The site on this bacterial DUF1488 domain-containing protein poses a mixed chemical problem. Its strands and loops place aliphatic and aromatic side chains beside charged ones, so a binder has to cover greasy surface without stranding polar groups away from water. Every outcome and structure here reflects a computed view of the interface, not an experimental measurement.

Target sequence: MNQAIIFTDREEWDPIRHGVVCMAQVNGFQIYCCVAAQTLSDRYGSAAEPEQYIALFRQHRWDLEDELEQAILDEAFEDDGWVVI

Starting antibody Fv: VH: QITLKESGPTLVKPTQTLTLTCTFSGFSLYDKFTAVSWIRQPPGKALEWLASIDFYFPKDNNPSLKSRLTVTKDTSKNQVVLTMTNMDPVDTATYYCARANGGLFRGNFLDIWGQGTLVTVSS VL: DIQMTQSPSSLSTSVGDRVTITCRASQDISRVLAWYQQKPGKAPKLLIYAADNLESGVASRFSGSGSGTDFTFTISSLQPEDVATYFCQQSLGGTLTFGQGTKLEIK

The two are predicted to dock like this:
Amino acid sequence: MNQAIIFTDREEWDPIRHGVVCMAQVNGFQIYCCVAAQTLSDRYGSAAEPEQYIALFRQHRWDLEDELEQAILDEAFEDDGWVVI
Amino acid sequence: QITLKESGPTLVKPTQTLTLTCTFSGFSLYDKFTAVSWIRQPPGKALEWLASIDFYFPKDNNPSLKSRLTVTKDTSKNQVVLTMTNMDPVDTATYYCARANGGLFRGNFLDIWGQGTLVTVSS
Amino acid sequence: DIQMTQSPSSLSTSVGDRVTITCRASQDISRVLAWYQQKPGKAPKLLIYAADNLESGVASRFSGSGSGTDFTFTISSLQPEDVATYFCQQSLGGTLTFGQGTKLEIK
């Protein structure tokens, strides 16, 4: 049976995790995801401000959500239940 | 020890705005899998969810009440505030705040509740 | 909007009896369902989460089962202190809907 994984259209900057946070629903259960600022910078160019990281996330959202989805399917959860790329 | 407590007026007049504060201790909204929800219960009736808030995202609100509800947070004070506009006698209920701590694949279920506060809406 | 329909609305039975309460969702909610106990004048207490998991500190006579649309809550042997109203609740997608409740009494 396929797992239903749906990403919401919302993202936020998290200064503590230093990354862009979004959420997936996995069969209705909420799973928090983070794309590290370092990952965005390494792939898409230097950024320094939260707004810049959010813009990079939005510009590349579908590719990033694909990676997050694959991490969920691979059960690559951190100890706190987050998925981080 | 985890606790939540609702505070605010117990009597409001029709058309007034209700403001309730949930003050909690023993946890933070920044804690993993954590949210705070507002639920009300009219006397002798079913529970009705009003709104939820967590640290990371804009709050979810009950769609039928969305235009009347605002939920805000002050994480430094461990407080969540519910504002509900245009109160009517049908809004008379006990108002609860409660914590959800879902854990991985546990769901958004309310494991700790405040004692509740009765709010009466009458002339 | 997901509606939860509980059955029965009230139940009167004897100490020691097995009690069964059902909850039906208007759509598939996977296992995203909880059961609560509420005694008069008090806040609800979480008993069962994610359909069939017993919350810590809850007596083992309580259990839950089901997935999808049909869910069952069971008290294996009713005790006097179990007199209360019982509610199911779904939280699929972050919204919360409660059943209308089942009032349980001792004959």

HC and LC mark the binder's heavy and light chains, each numbered sequentially rather than by an antibody scheme. Each design is made from the parent, the best design so far, which stays until another replaces it.

## Design 1

HC p.Tyr56Arg is predicted to be very harmful. In CDR-H2, the tyrosine hydrogen-bonds to target Asp14 and lies against Val21 and Trp82. Arginine could in principle pair with the aspartate, but no reliable pose emerges, suggesting that charge cannot replace the ring.

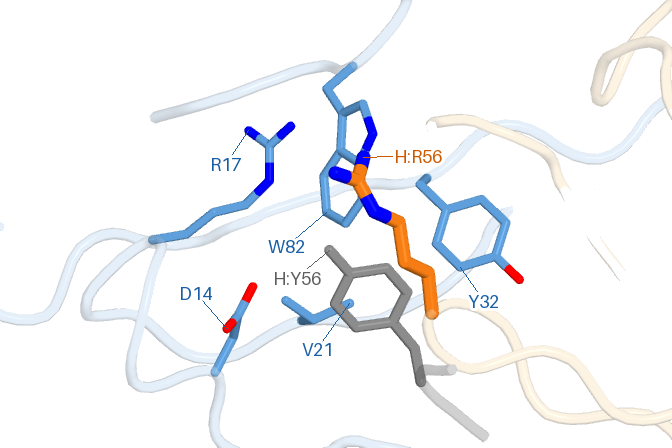
HC p.Tyr56Arg overlaid on the parent's pose, with the old side chain gray, the new orange, and target Asp14, Val21 and Trp82 blue. Throughout, dashed lines are the polar contacts of just the one model drawn; a bond that most other predictions lack is treated as absent in the text.

## Design 2

With HC p.Gly107Pro, computed binding goes down sharply. This CDR-H3 glycine only grazes target Phe29, and the mutant cannot be placed with confidence. Proline may crowd the contact or restrict the loop's backbone.

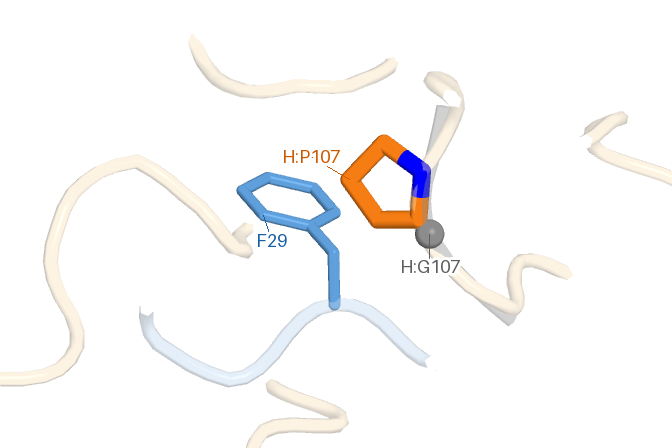
HC p.Gly107Pro on the parent's pose, beside target Phe29.

## Design 3

HC p.Gly107Ala is inferior by the score, though less severely than proline. The glancing contact with target Phe29 again gives way to an uncertain pose. Even a methyl group costs something, so the loop probably needs glycine's smallness or flexibility.

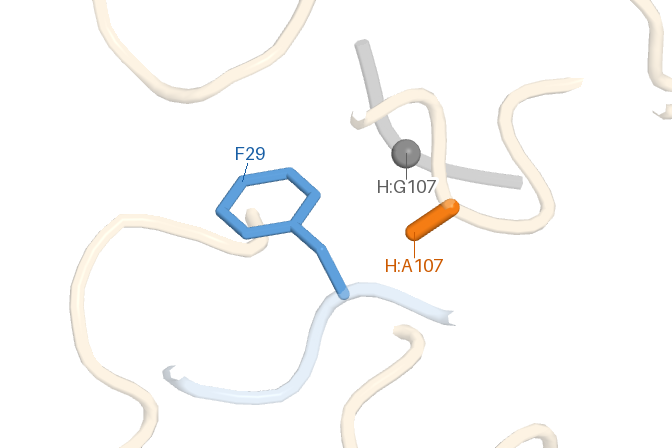
HC p.Gly107Ala beside target Phe29.

## Design 4

Predicted binding is greatly reduced by HC p.Tyr30Asp. The CDR-H1 tyrosine hydrogen-bonds to target Asp14 and rests on Ile16, whereas the mutant has no dependable placement. Aspartate removes the ring and plausibly brings like charges together.

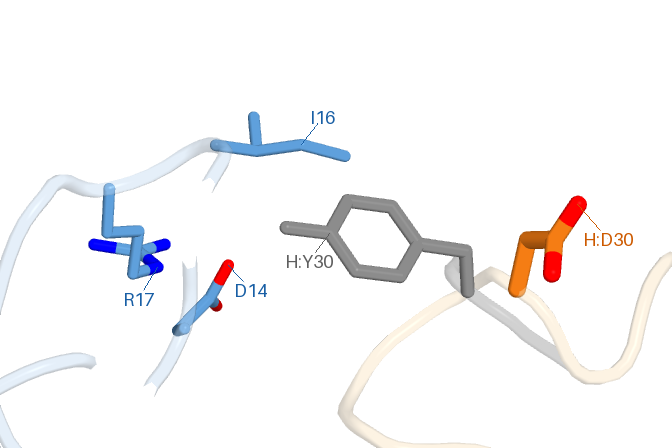
HC p.Tyr30Asp with target Asp14, Ile16 and Arg17.

## Design 5

Combining HC p.Phe57Asn and HC p.Asn108Leu gives a much poorer predicted binder. HC Phe57, in CDR-H2, spans target Arg10, Glu11, Glu12, Val21, Cys22, Met23 and Tyr32, while HC Asn108, in CDR-H3, has no consistent partner. The new pose is uncertain. Losing the ring is a likely cause, but the two mutations are not separated.

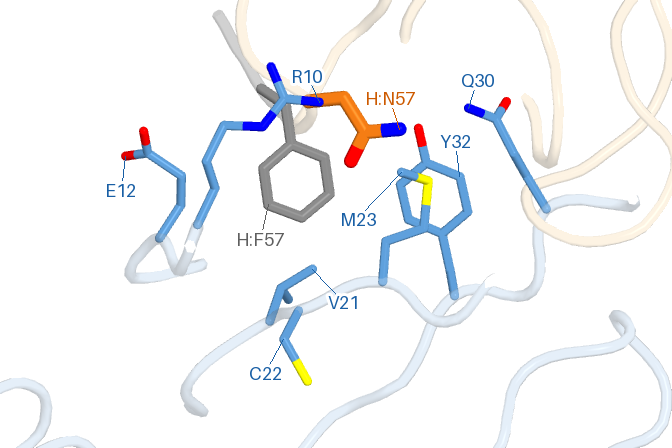
HC p.Phe57Asn on the parent's pose, near target Val21, Met23 and Tyr32.

## Design 6

With HC p.Tyr56Phe and LC p.Leu92Tyr, computed binding goes up, and both enter the parent. HC Phe56 gives up the hydrogen bond but stays against target Asp14, Val21 and Trp82, adding Tyr32. In CDR-L3, the larger LC Tyr92 reaches target Asn27 as well as Gly28.

Elsewhere, LC Ser30 meets target Asn27 and LC Ala50 meets target Phe29, while HC Phe33 leaves target Asp80. Broader packing may explain the gain, although neither mutation can be credited alone.

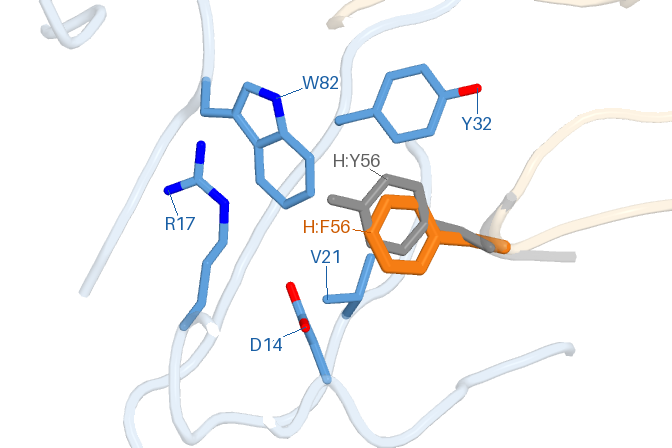
HC p.Tyr56Phe with target Asp14, Val21, Tyr32 and Trp82.

## Design 7

LC p.Val32Leu is far inferior by the score. The CDR-L1 valine sits against target Gly28 and Phe29, and leucine leaves the complex without a convincing arrangement. Both are hydrophobic, which points to length or branching as the difficulty.

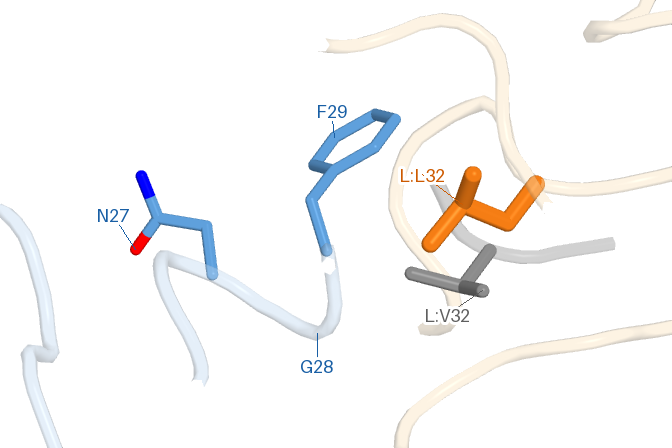
LC p.Val32Leu with target Asn27, Gly28 and Phe29.

## Design 8

HC p.Phe55Tyr is predicted to be helpful and is carried forward. Neither ring at this CDR-H2 position touches the target consistently, so the contacts do not explain the gain.

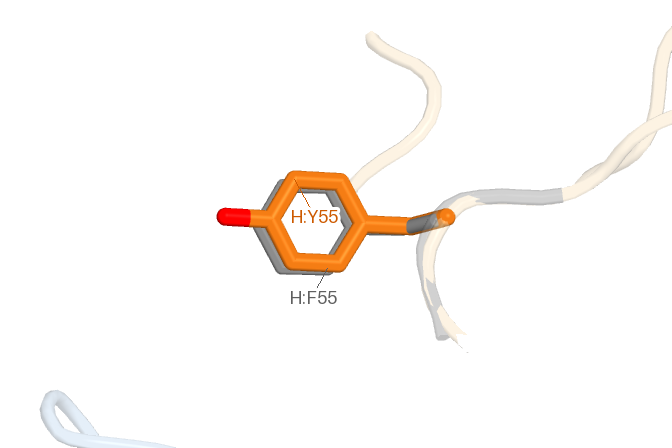
HC p.Phe55Tyr, with no target residue near enough to draw.

## Design 9

On the updated parent, LC p.Val32Leu greatly reduces predicted binding. Leucine keeps valine's contacts with target Gly28 and Phe29, but LC Ser30, LC Ala50 and HC Phe105 lose target Asn27, Phe29 and Val26, respectively. The longer side chain may wedge the surrounding surfaces apart.

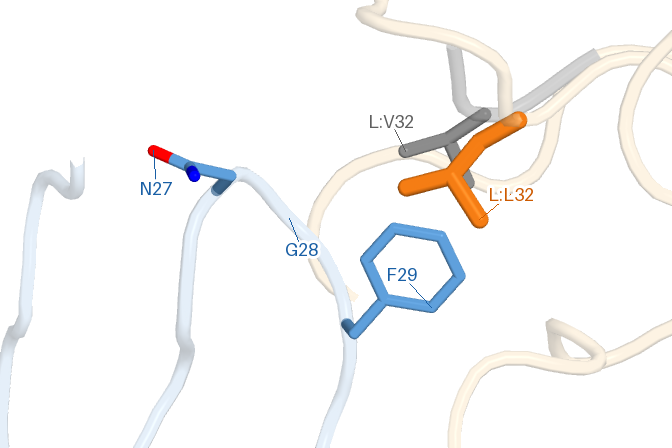
LC p.Val32Leu beside target Asn27, Gly28 and Phe29.

## Design 10

LC p.Arg31Trp yields a much poorer predicted binder. The CDR-L1 arginine merely brushes target Phe29, yet the mutant has no trustworthy pose. So faint a contact explains little; perhaps the rigid indole fits badly, or the lost charge matters.

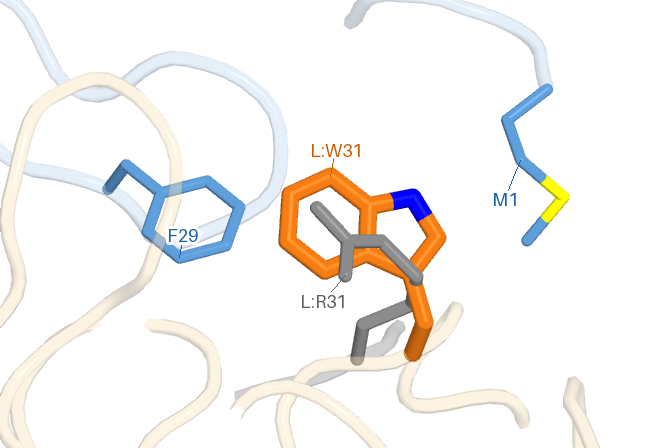
LC p.Arg31Trp with target Met1 and Phe29.

## Design 11

Predicted binding is improved by HC p.Lys59Gly, which joins the parent. This CDR-H2 position and HC Asn108 both lose hydrogen bonds to target Gln30, and glycine only skims target Arg10. However, HC Asp60 recovers a salt bridge to that arginine, present at the start but absent from the preceding parent. Glycine may help the loop position the carboxylate.

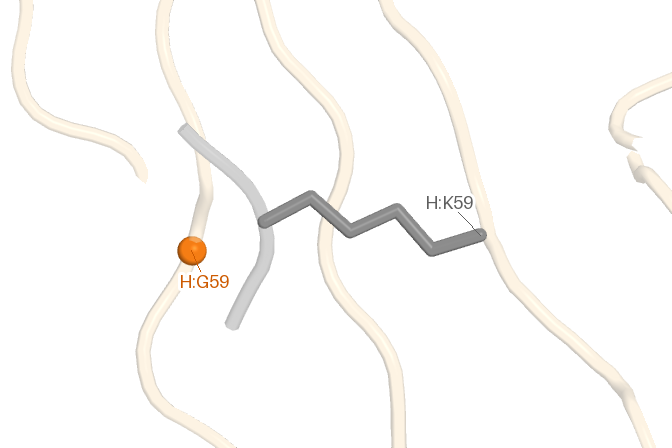
HC p.Lys59Gly, with the old binder overlaid on the new pose and no target residue near enough to draw.

## Design 12

HC p.Phe57Arg sends computed binding steeply down. Of the ring's broad footprint, arginine retains only target Tyr32, to which it also hydrogen-bonds. HC Asn108 regains its bond to target Gln30, but these polar links apparently cannot replace the packing across the strands.

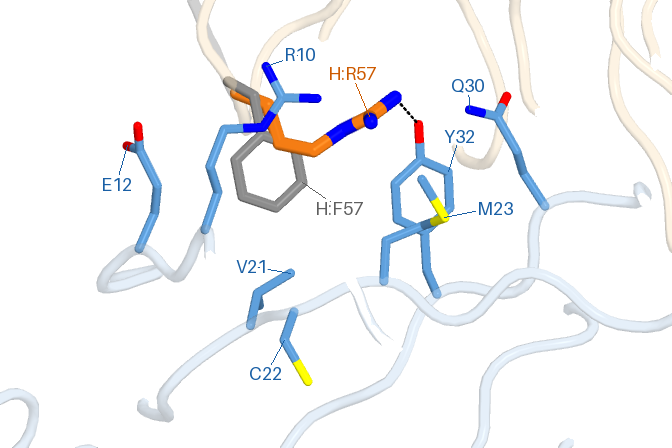
HC p.Phe57Arg with target Arg10, Glu12, Met23 and Tyr32.

## Design 13

Together, HC p.Tyr30Leu and HC p.Pro58Ala are predicted to be harmful. Leucine loses the hydrogen bond to target Asp14 and scarcely reaches Ile16. In CDR-H2, alanine preserves proline's backbone hydrogen bond to target Arg10; elsewhere, HC Phe33 regains target Asp80. The contacts implicate the missing tyrosine, though a looser backbone could contribute.

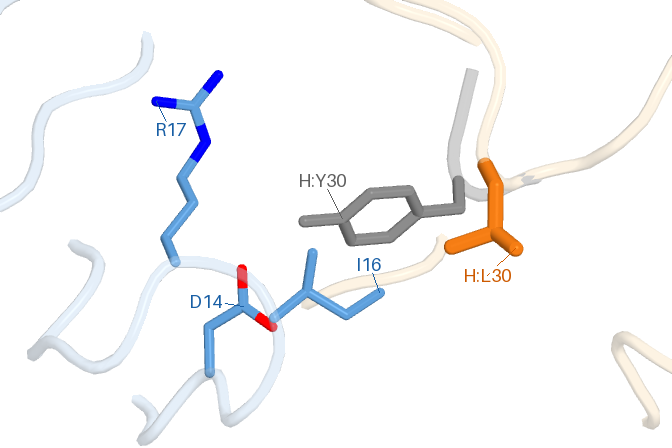
HC p.Tyr30Leu with target Asp14, Ile16 and Arg17.

## Design 14

The pair HC p.Phe57Asp and HC p.Phe105Tyr is far inferior by the score. Aspartate just grazes target Glu12, a like charge. In CDR-H3, HC Phe105 covers target Met1, Val26, Phe29, Ile31 and Phe77, but tyrosine keeps only Phe29.

Nearby, HC Phe56 trades target Asp14 and Trp82 for Glu12, while HC Tyr55 contacts and hydrogen-bonds to that aspartate. Both mutations add polarity at largely nonpolar contacts, so either could drive the decline.

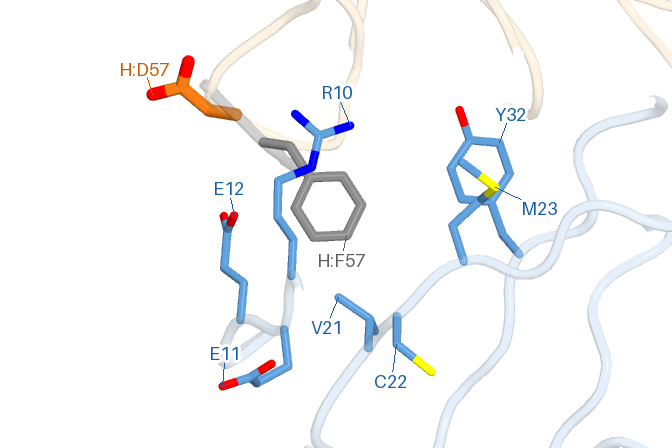
HC p.Phe57Asp with target Arg10, Glu12, Val21 and Tyr32.

## Design 15

Under HC p.Gly59Leu, predicted binding is greatly reduced. A faint contact with target Arg10 becomes one with Gln30, and HC Pro58 and HC Asp60 both lose their bonds to the arginine. HC Phe105 also leaves target Ile31, although HC Phe33 gains target Trp82. Since glycine outranks both lysine and leucine, a bulky side chain probably hinders this loop's fit.

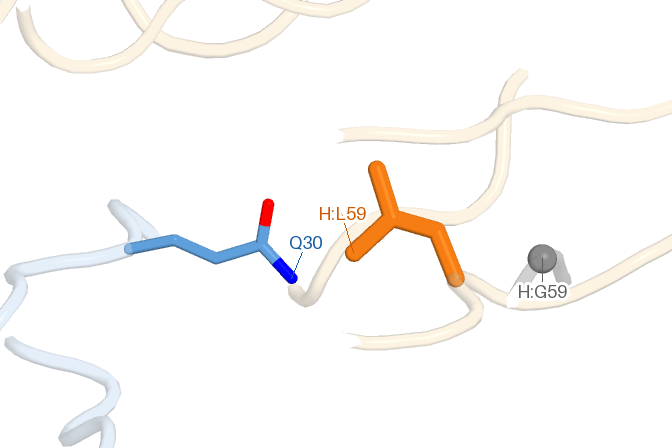
HC p.Gly59Leu near target Gln30, with the old binder overlaid on the new pose.

## Design 16

HC p.Phe57Tyr makes a far poorer predicted binder. The extensive packing dwindles to light touches on target Arg10 and Glu12. There seems to be no room or suitable partner for the hydroxyl, consistent with the other polar replacements here.

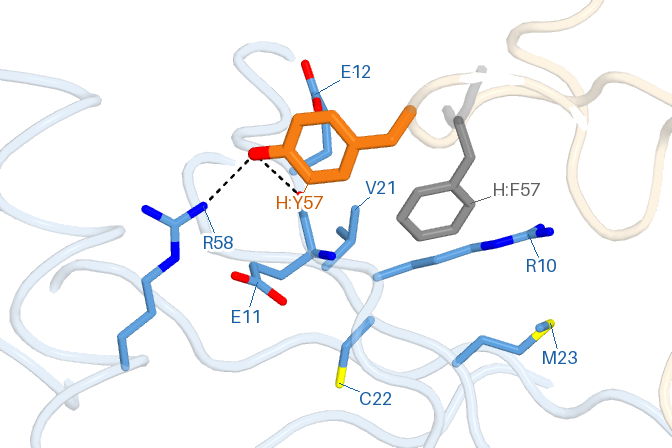
HC p.Phe57Tyr with target Arg10, Glu12, Val21 and Met23.

## Design 17

HC p.Phe33Val leaves predicted binding essentially unchanged and is not carried forward. The CDR-H1 phenylalanine contacts target Ile31, Tyr32 and Gly81, while valine contacts Tyr32 and Trp82. One hydrophobic arrangement appears to substitute for the other.

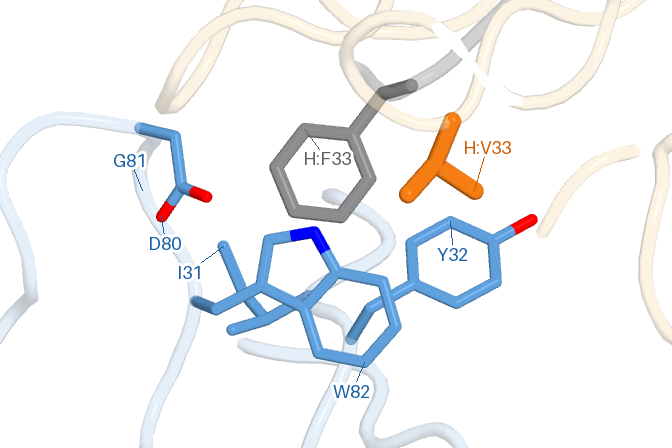
HC p.Phe33Val with target Ile31, Tyr32, Gly81 and Trp82.

## What the predictions favor

Design 11 is the best overall and a far better predicted binder than the start. It carries HC p.Phe55Tyr, HC p.Tyr56Phe, HC p.Lys59Gly and LC p.Leu92Tyr, and its interface is confidently modelled.

Final sequence: VH: QITLKESGPTLVKPTQTLTLTCTFSGFSLYDKFTAVSWIRQPPGKALEWLASIDYFFPGDNNPSLKSRLTVTKDTSKNQVVLTMTNMDPVDTATYYCARANGGLFRGNFLDIWGQGTLVTVSS VL: DIQMTQSPSSLSTSVGDRVTITCRASQDISRVLAWYQQKPGKAPKLLIYAADNLESGVASRFSGSGSGTDFTFTISSLQPEDVATYFCQQSYGGTLTFGQGTKLEIK

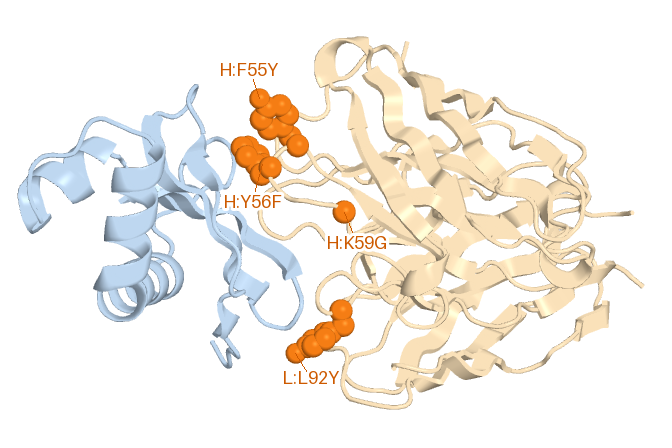
The final complex, with the target pale blue, the binder pale orange and side chains that differ from the start as orange spheres.

The predictions favor phenylalanines on the target's hydrophobic patches: HC Phe57 across the strands around Val21 and Met23, HC Phe56 beside Trp82, and HC Phe105 among Val26, Phe29, Ile31 and Phe77. Evidence is strongest for HC Phe57, since the other two are compared with tyrosine only in double mutants. Around them, HC Tyr30 hydrogen-bonds to target Asp14, HC Asp54 to target Tyr32, and HC Asp60 joins the HC Pro58 backbone in holding target Arg10.

They also favor glycine at HC 59 and 107, tyrosine at HC 55, and compact LC Val32 against the target's Asn27 to Phe29 stretch, with LC Tyr92 alongside. HC 33 accepts phenylalanine or valine. Predicted liabilities are polar groups at HC 57, arginine at HC 56, aspartate at HC 30, tryptophan at LC 31, and extra bulk at LC 32 or either glycine.